Target, the [ribosomal protein bS18]-alanine N-acetyltransferase from Sutterellaceae: MTLRFCSATETDLEAISQLDASAFEFPWSFADFEGSLKAGHQFLLLKDDDRLLGFAVYMQIFEQSELLTIAVTPSEQGMGYGKLILNEVLARLAASQAESLFLEVRVSNTRARALYHSVGFQEISSRKGYYPTRDGREDAIVMQKLLGN

Starting nanobody, numbered sequentially along its chain: EVQLVESGGGLVQAGGSLRLFCAASGFTFSDAWMAWLRQAPGKRREWVADINSGGNTYYADSVKDRFTISRDNAKNTVSLQMNSLKPEDTAIYFCARTIPSDDGDGYVARHRIISWGQGTQVTVSS

Modelled complex:
């Protein structure tokens, strides 16, 4: 086992898209990931040799940044890879002079909220009805991690 | 590739109206869920309105009854009619592609906005 982080190139997009489709009911399309990469969003990949275990997509605008998505291959969940990826995102953002990282999460996603709390995110507000669901709407919790700059 | 191009922004007096337009390409527009976001100076980007593929609309409380989102699947466009504008509506407005909310296996989460354009400036003078 040889865990490593790397940024994405166009050659990674198929594997990213396949992982996303395995992890989500409503996956991003290949075209969505391609557009995100061309838009300059940062992709962080966690690999075991050449096998993709998980990824995050984030962006930075001046001192503020946003986590756009984070996913771990379903068969590899529960092994701490989500936290490992998230900590590396935070380290890279701190190195690039970001002062904060924001994310949005469904109020009902207690597992994700627990992960974010464990790395020092704080819940700072909510957005009523932000998330469309199959049967209606669900609130978002907005979380922020302050970075030491 | 996905492209979203906003237009129609400008300077308007409080109480006035503007209509924003978004030309979309690079995906099957009729199946897509679309949204408008805005970012005021010094603030984070916030959700304004969305419209699903079936034409159902939903609005943030701050703009409800003043703004109307609509779509034209024949022209691959989304528009936002903004009435009774206030100085706090001053922002860069972004057209966005979105999806229904999804937690995956409940361990990871994602931002529901998956792509957006360069934005168009709206400035409301008092």
């Amino acid at each position: 086992m040889t865990l490593r982080f790397c940024s994405a190139t166009e050659t990674d997009l198929e594997a990213i898209s396949q992982l996303d489709a395995s992890a989500f009911e409503f996956p991003w399309s290949f075209a969505d990931f391609e557009g995100s990469l061309k838009a300059g969003h940062q992709f962080l990949l966690l690999k075991d040799d050449d096998r993709l275990l998980g990824f995050a997509v984030y962006m930075q605008i001046f001192e503020q940044s946003e986590l756009l998505t984070i996913a771990v291959t379903p068969s590899e969940q529960g092994m701490g890879y989500g936290k490992l990826i998230l900590n590396e995102v935070l380290a890279r953002l701190a190195a690039s002079q970001a002062e904060s990282l924001f994310l949005e999460v469904r109020v009902s996603n207690t597992r994700a909220r627990a992960l974010y709390h464990s790395v020092g995110f704080q819940e700072i507000s909510s957005r009523k009805g932000y998330y469309p669901t199959r049967d209606g709407r669900e609130d978002a919790i907005v979380m922020q991690k302050l970075l030491g700059n | 590739e996905v492209q979203l191009v906003e237009s129609g922004g400008g300077l308007v007096q409080a109480g006035g109206s503007l209509r924003l337009f978004c030309a979309a390409s690079g995906f099957t527009f009729s199946d897509a869920w679309m949204a408008w976001l805005r970012q005021a100076p010094g603030k984070r980007r916030e959700w304004v309105a969305d419209i699903n593929s079936g034409g159902n609309t939903y609005y943030a409380d701050s703009v409800k009854d003043r703004f109307t989102i609509s779509r034209d699947n024949a022209k691959n466009t989304v528009s936002l009619q903004m009435n009774s504008l206030k100085p706090e509506d001053t922002a860069i407005y972004f057209c966005a592609r979105t999806i229904p909310s999804d937690d995956g296996d409940g361990y990871v989460a994602r931002h529901r906005i998956i792509s957006w354009g360069q934005g168009t400036q709206v400035t409301v003078s008092s």

The site includes the target's L67–V72 strand, aromatic loops around F26 and Y130, and charged residues such as D20, D32 and R137. The binder engages it mainly through CDR3. All structures and binding effects here are computed predictions, with no experimental measurement behind them. Every swap alters the binder, and each design is compared with the best so far, the baseline.

Would G106S, Y107L, A109V and H111P together loosen the binder's hold? On the target, G106 grazes the R111 region, Y107 contacts Q77 and G82, and A109 and H111 pair backbones with I70 and L68. H111 also hydrogen-bonds to target E104.

Result: Yes, the predicted hold loosens. No reliable pose emerges. Proline lacks a backbone NH and may disrupt strand pairing, but its effect is not isolated.

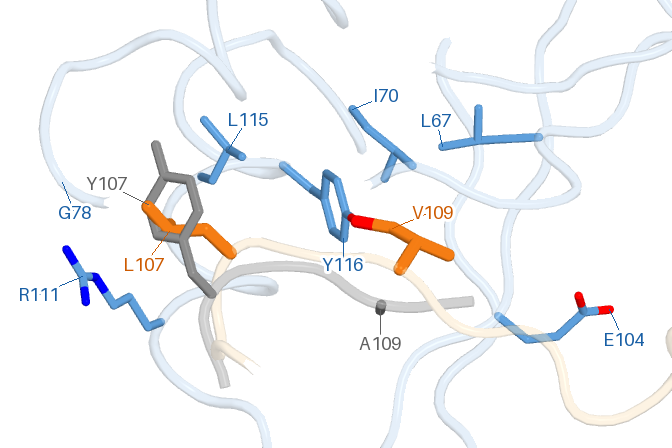
A109V and Y107L near target I70, G78 and Y116, with old side chains gray, new ones orange and target residues blue. Throughout, dashed lines are the polar contacts of just the one model drawn; the text goes by what most predictions agree on, which may be fewer bonds.

True or false: Y58Q, replacing a CDR2 ring that rests against target R137, strengthens binding?

Result: False; predicted binding weakens. The pose is uncertain, but flexible glutamine may be a poor substitute for a flat ring against arginine.

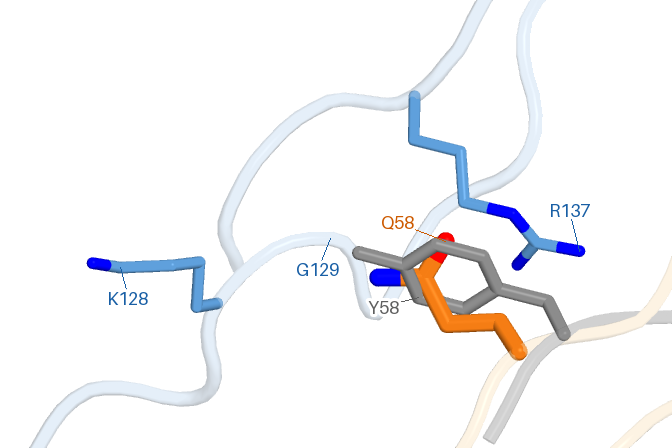
Y58Q beside target K128, G129 and R137.

Would adopting Y58F, R97G and I99Y improve on the baseline? The old residues respectively touch target R137, form a salt bridge with D32 and lean on F26.

Result: No, it is a predicted setback. The binder cannot be placed reliably. Losing the salt bridge is one plausible cause among several.

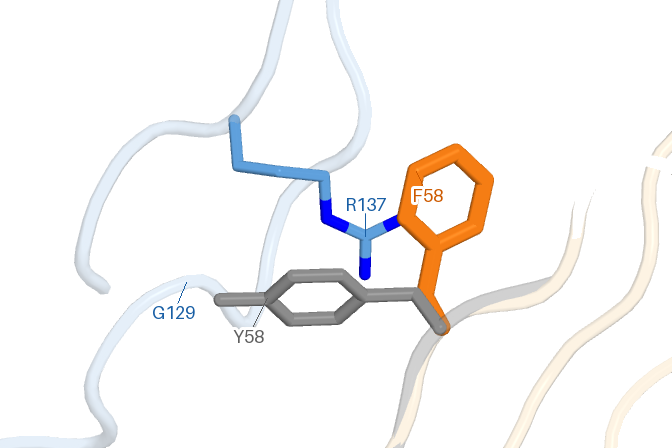
Y58F laid onto the earlier design's pose, near target G129 and R137.

Binder R110 forms a salt bridge with target D20 and lies against F24, W28 and T69. Does R110K weaken binding?

Result: No, predicted binding looks unaffected, and the baseline stays. Lysine keeps the bridge and aromatic contacts and hydrogen-bonds to target T69, suggesting that either long, positive side chain serves.

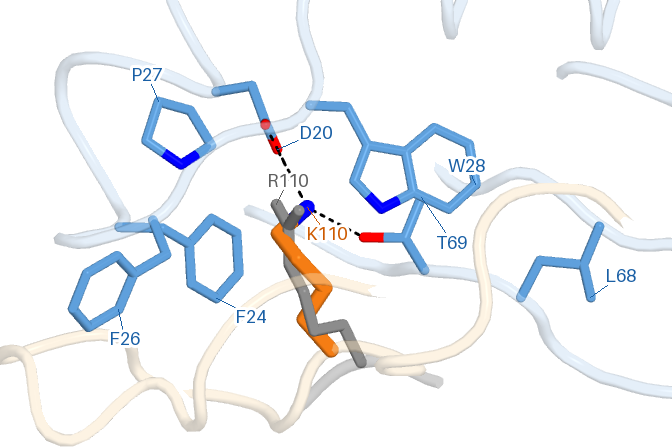
R110K among target D20, F24, W28 and T69.

Where does D50S land relative to the baseline? In CDR2, D50 forms a salt bridge with target R137.

Result: Below it in predicted binding. There is no dependable pose, but neutral serine cannot preserve the charge pair, which likely explains the drop.

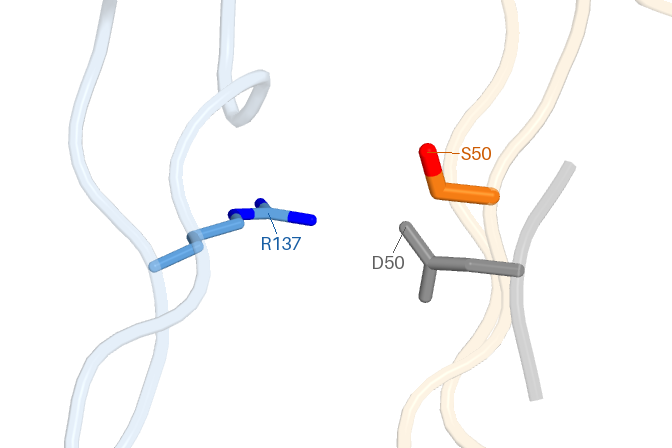
D50S beside target R137.

Would G26K, at a CDR1 position that only brushes target A31, compromise the hold?

Result: Unlikely; the modelled hold is about the same, and the baseline stays. Lysine finds no stable partner, so this position seems peripheral.

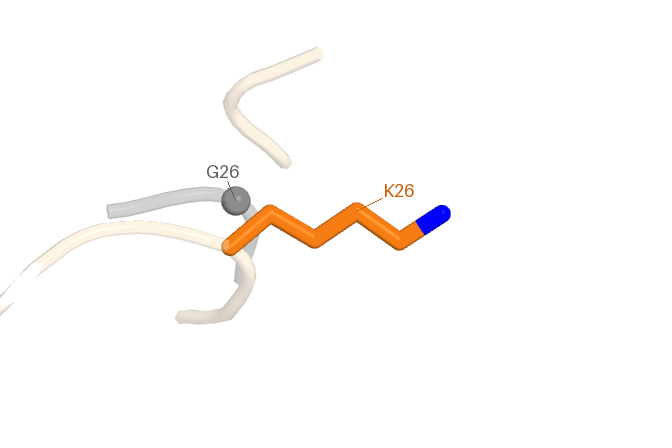
G26K, with no target residue close enough to draw.

In CDR3, D102 nestles against target F24, E25 and F26, hydrogen-bonding to the backbone of the last two. True or false: D102R strengthens binding?

Result: False; computed binding gets weaker. No clear pose results. Arginine's length or positive charge may fit this loop poorly.

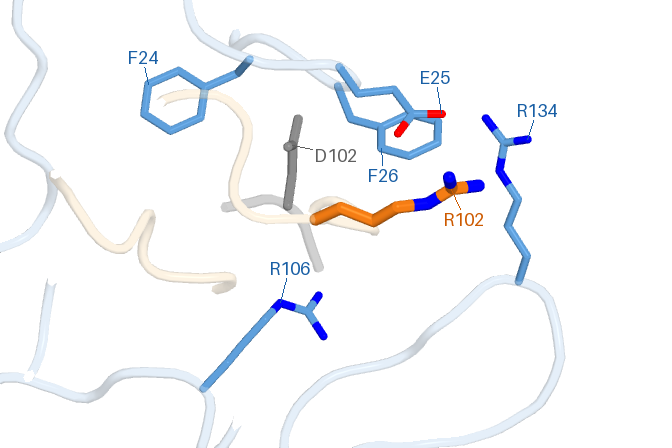
D102R near target F24, E25, F26 and R106.

Would a design with S101N, D105S, R110I and I114F be a step up? On the target, S101 hydrogen-bonds to R106 and P132, D105 bonds to Q77 and R111, R110 pairs with D20, and I114 touches W28 and D32.

Result: No, the prediction is a step back. Without a trustworthy pose, the lost charge at binder position 110 is only a suspect.

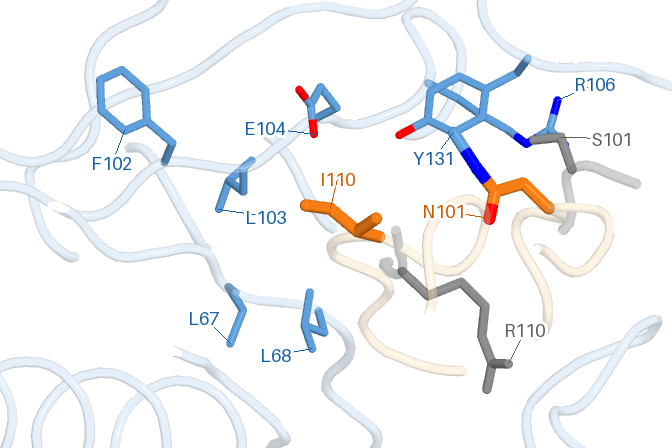
R110I and S101N with target L68, E104, R106 and Y131.

Do D102L, D105E and I114M weaken binding? The old residues respectively meet the target's F24–F26 loop, its Q77 and R111, and its W28 and D32.

Result: Yes, they are predicted to. The pose is unresolved, so contacts cannot say which swap is responsible.

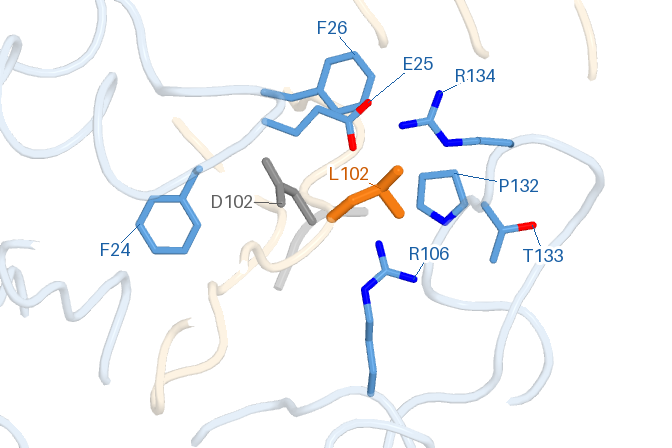
D102L near target F24, E25, F26 and R134.

Where does a design with Y58F, D102T and Y107N land? Y58 rests on target R137, D102 bonds to the target's E25–F26 backbone, and Y107 touches target Q77 and G82.

Result: Above the baseline in predicted binding, so all three swaps carry forward. F58 keeps target R137, T102 touches target F26 without the hydrogen bonds, and N107 moves to target R111. The hydroxyl at 58 seems dispensable, but these contacts do not explain the gain.

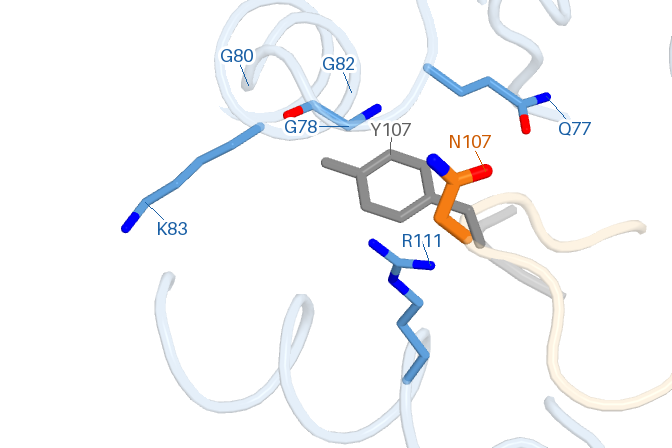
Y107N near target Q77, G82 and R111.

Binder A109 pairs backbones with target I70 and now touches Y116. Would A109F compromise the hold?

Result: Unlikely; the predicted hold tightens, and this becomes the baseline. F109 retains the backbone bond and fits against target L67, L68, T69, I70 and L103. The ring probably fills hydrophobic space that alanine leaves empty. Elsewhere, binder R44 gains a salt bridge with target E66, and N107 gains hydrogen bonds to target V72 and G78.

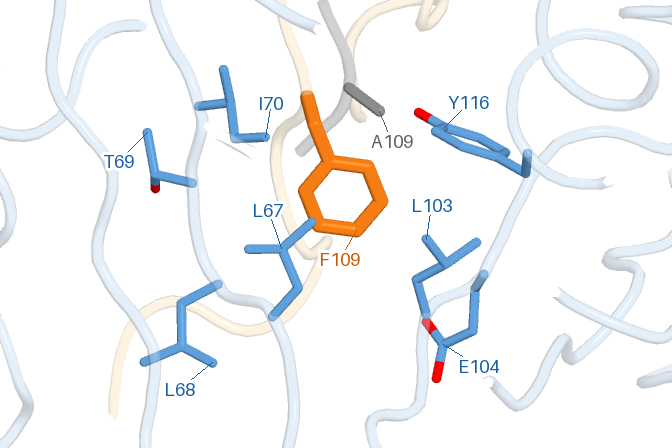
A109F among target L67, I70, L103 and Y116.

True or false: F58L, changing the residue that lies against target R137, strengthens binding?

Result: False; predicted binding is far weaker. Leucine still reaches target R137 and touches G129, so contact alone is not enough. Taken with Y58Q, this suggests that the arginine favors an aromatic face.

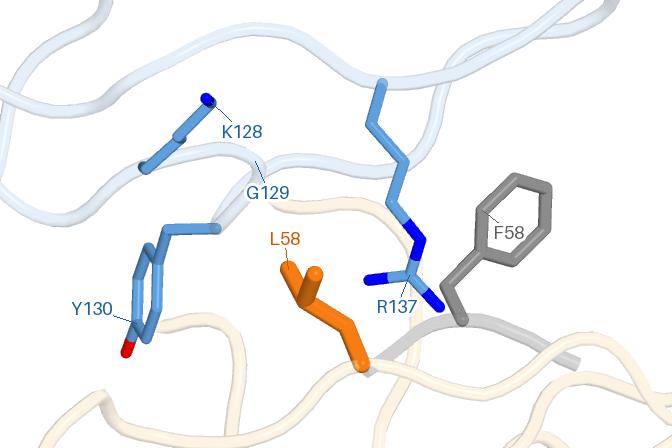
F58L beside target G129, Y130 and R137.

Would S101Y, T102D, G106R and N107Y improve on the baseline? On the target, S101 now touches Y131, T102 skims F24 and E25, G106 skims G82, K83 and L115, and N107 contacts V72, Q77 and G78.

Result: Yes, it is a predicted improvement, and all four carry forward. Y101 spreads over target F26, P132, T133 and R134, hydrogen-bonding to the last. D102 bonds through its backbone to target R106, and Y107 rests on target Q77 and G78. Binder R106 lies against target R111 despite their like charges. The broader reach of Y101 may help, though no swap is tested alone.

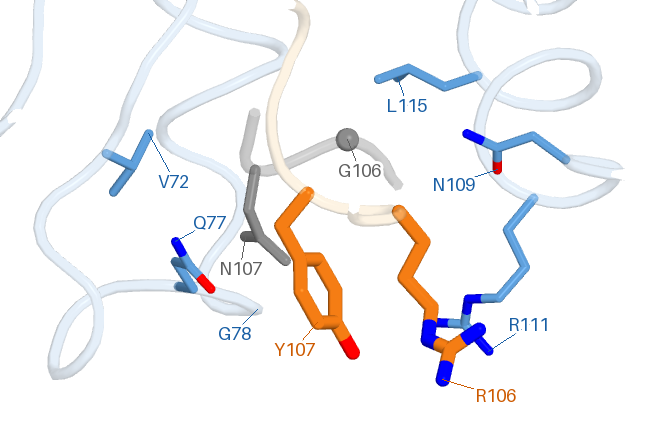
N107Y and G106R near target Q77, G78 and R111.

Binder R112 lies along target Y130, Y131 and P132, hydrogen-bonds to the Y130 backbone, and sits near the like-charged R137. Does R112L weaken binding?

Result: Yes, predicted binding falls sharply. Leucine keeps the packing but loses the hydrogen bond, and the bridge from binder R44 to target E66 also disappears. Arginine's polar contact apparently outweighs any repulsion.

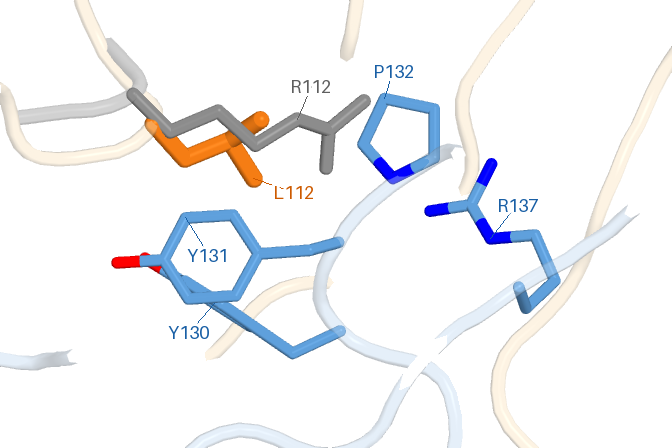
R112L beside target Y130, Y131, P132 and R137.

Where does Y107P land relative to the baseline? The tyrosine rests on target Q77 and G78.

Result: Below it, by prediction. Proline keeps target Q77 and trades G78 for R111. Since asparagine appears here in an improved design, backbone restriction may matter more than the missing aromatic ring.

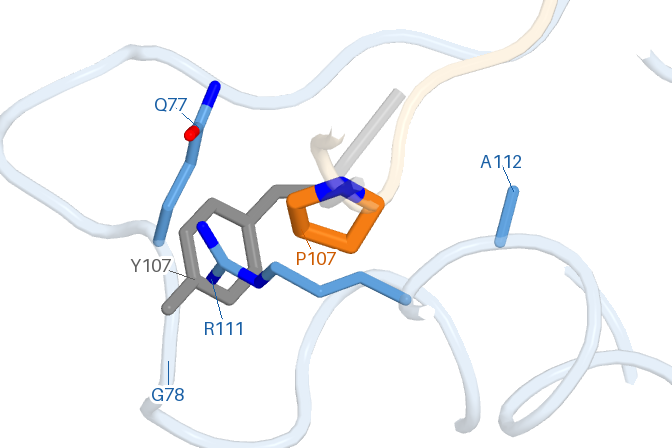
Y107P near target Q77, G78 and R111.

Would D103K, Y107Q and H111W loosen the hold? On the target, D103 forms a salt bridge with R134, Y107 touches Q77 and G78, and H111 hydrogen-bonds to E66 and the L68 backbone.

Result: Yes, the modelled hold is far weaker. K103 loses the bridge and touches target E25, while Q107 hardly reaches target Q77. W111 keeps the backbone pairing but bonds to target E104 and Y130 instead of E66. The charge reversal may be costly, but the three effects cannot be separated.

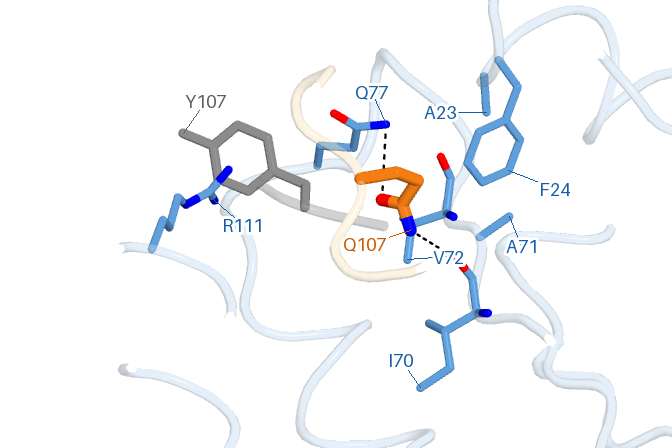
Y107Q with target V72, Q77 and R111.

The best design overall is the baseline reached with S101Y, T102D, G106R and N107Y. Its net changes from the start are Y58F, S101Y, G106R and A109F. It ranks far above the start in predicted binding, with a confidently modelled interface.

Its sequence: EVQLVESGGGLVQAGGSLRLFCAASGFTFSDAWMAWLRQAPGKRREWVADINSGGNTFYADSVKDRFTISRDNAKNTVSLQMNSLKPEDTAIYFCARTIPYDDGDRYVFRHRIISWGQGTQVTVSS

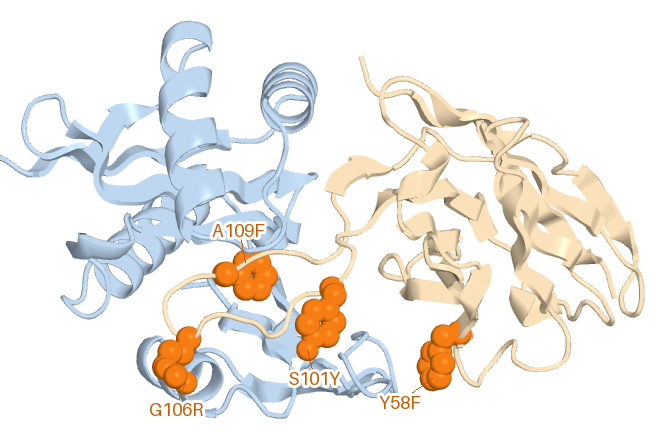
The whole final complex, target pale blue and binder pale orange, with side chains that differ from the start as orange spheres.

The predictions favor a CDR3 that pairs backbones with target I70 and L68 through binder positions 109 and 111, with a large hydrophobic ring at 109. They favor arginine or lysine at 110 for target D20, and arginine at 112 for the target's Y130 backbone. Target R137 is best served by an acid at binder position 50 and an aromatic ring at 58. Tyrosine at 101 and the salt bridges from binder R97 and D103 also look useful, though they are tested only in combinations.

Binder positions 102 and 107 allow some variety, but the predictions disfavor arginine at 102 and proline at 107. They also argue against removing the charge at 50, or putting leucine at 58 or 112, even where the packing appears to survive.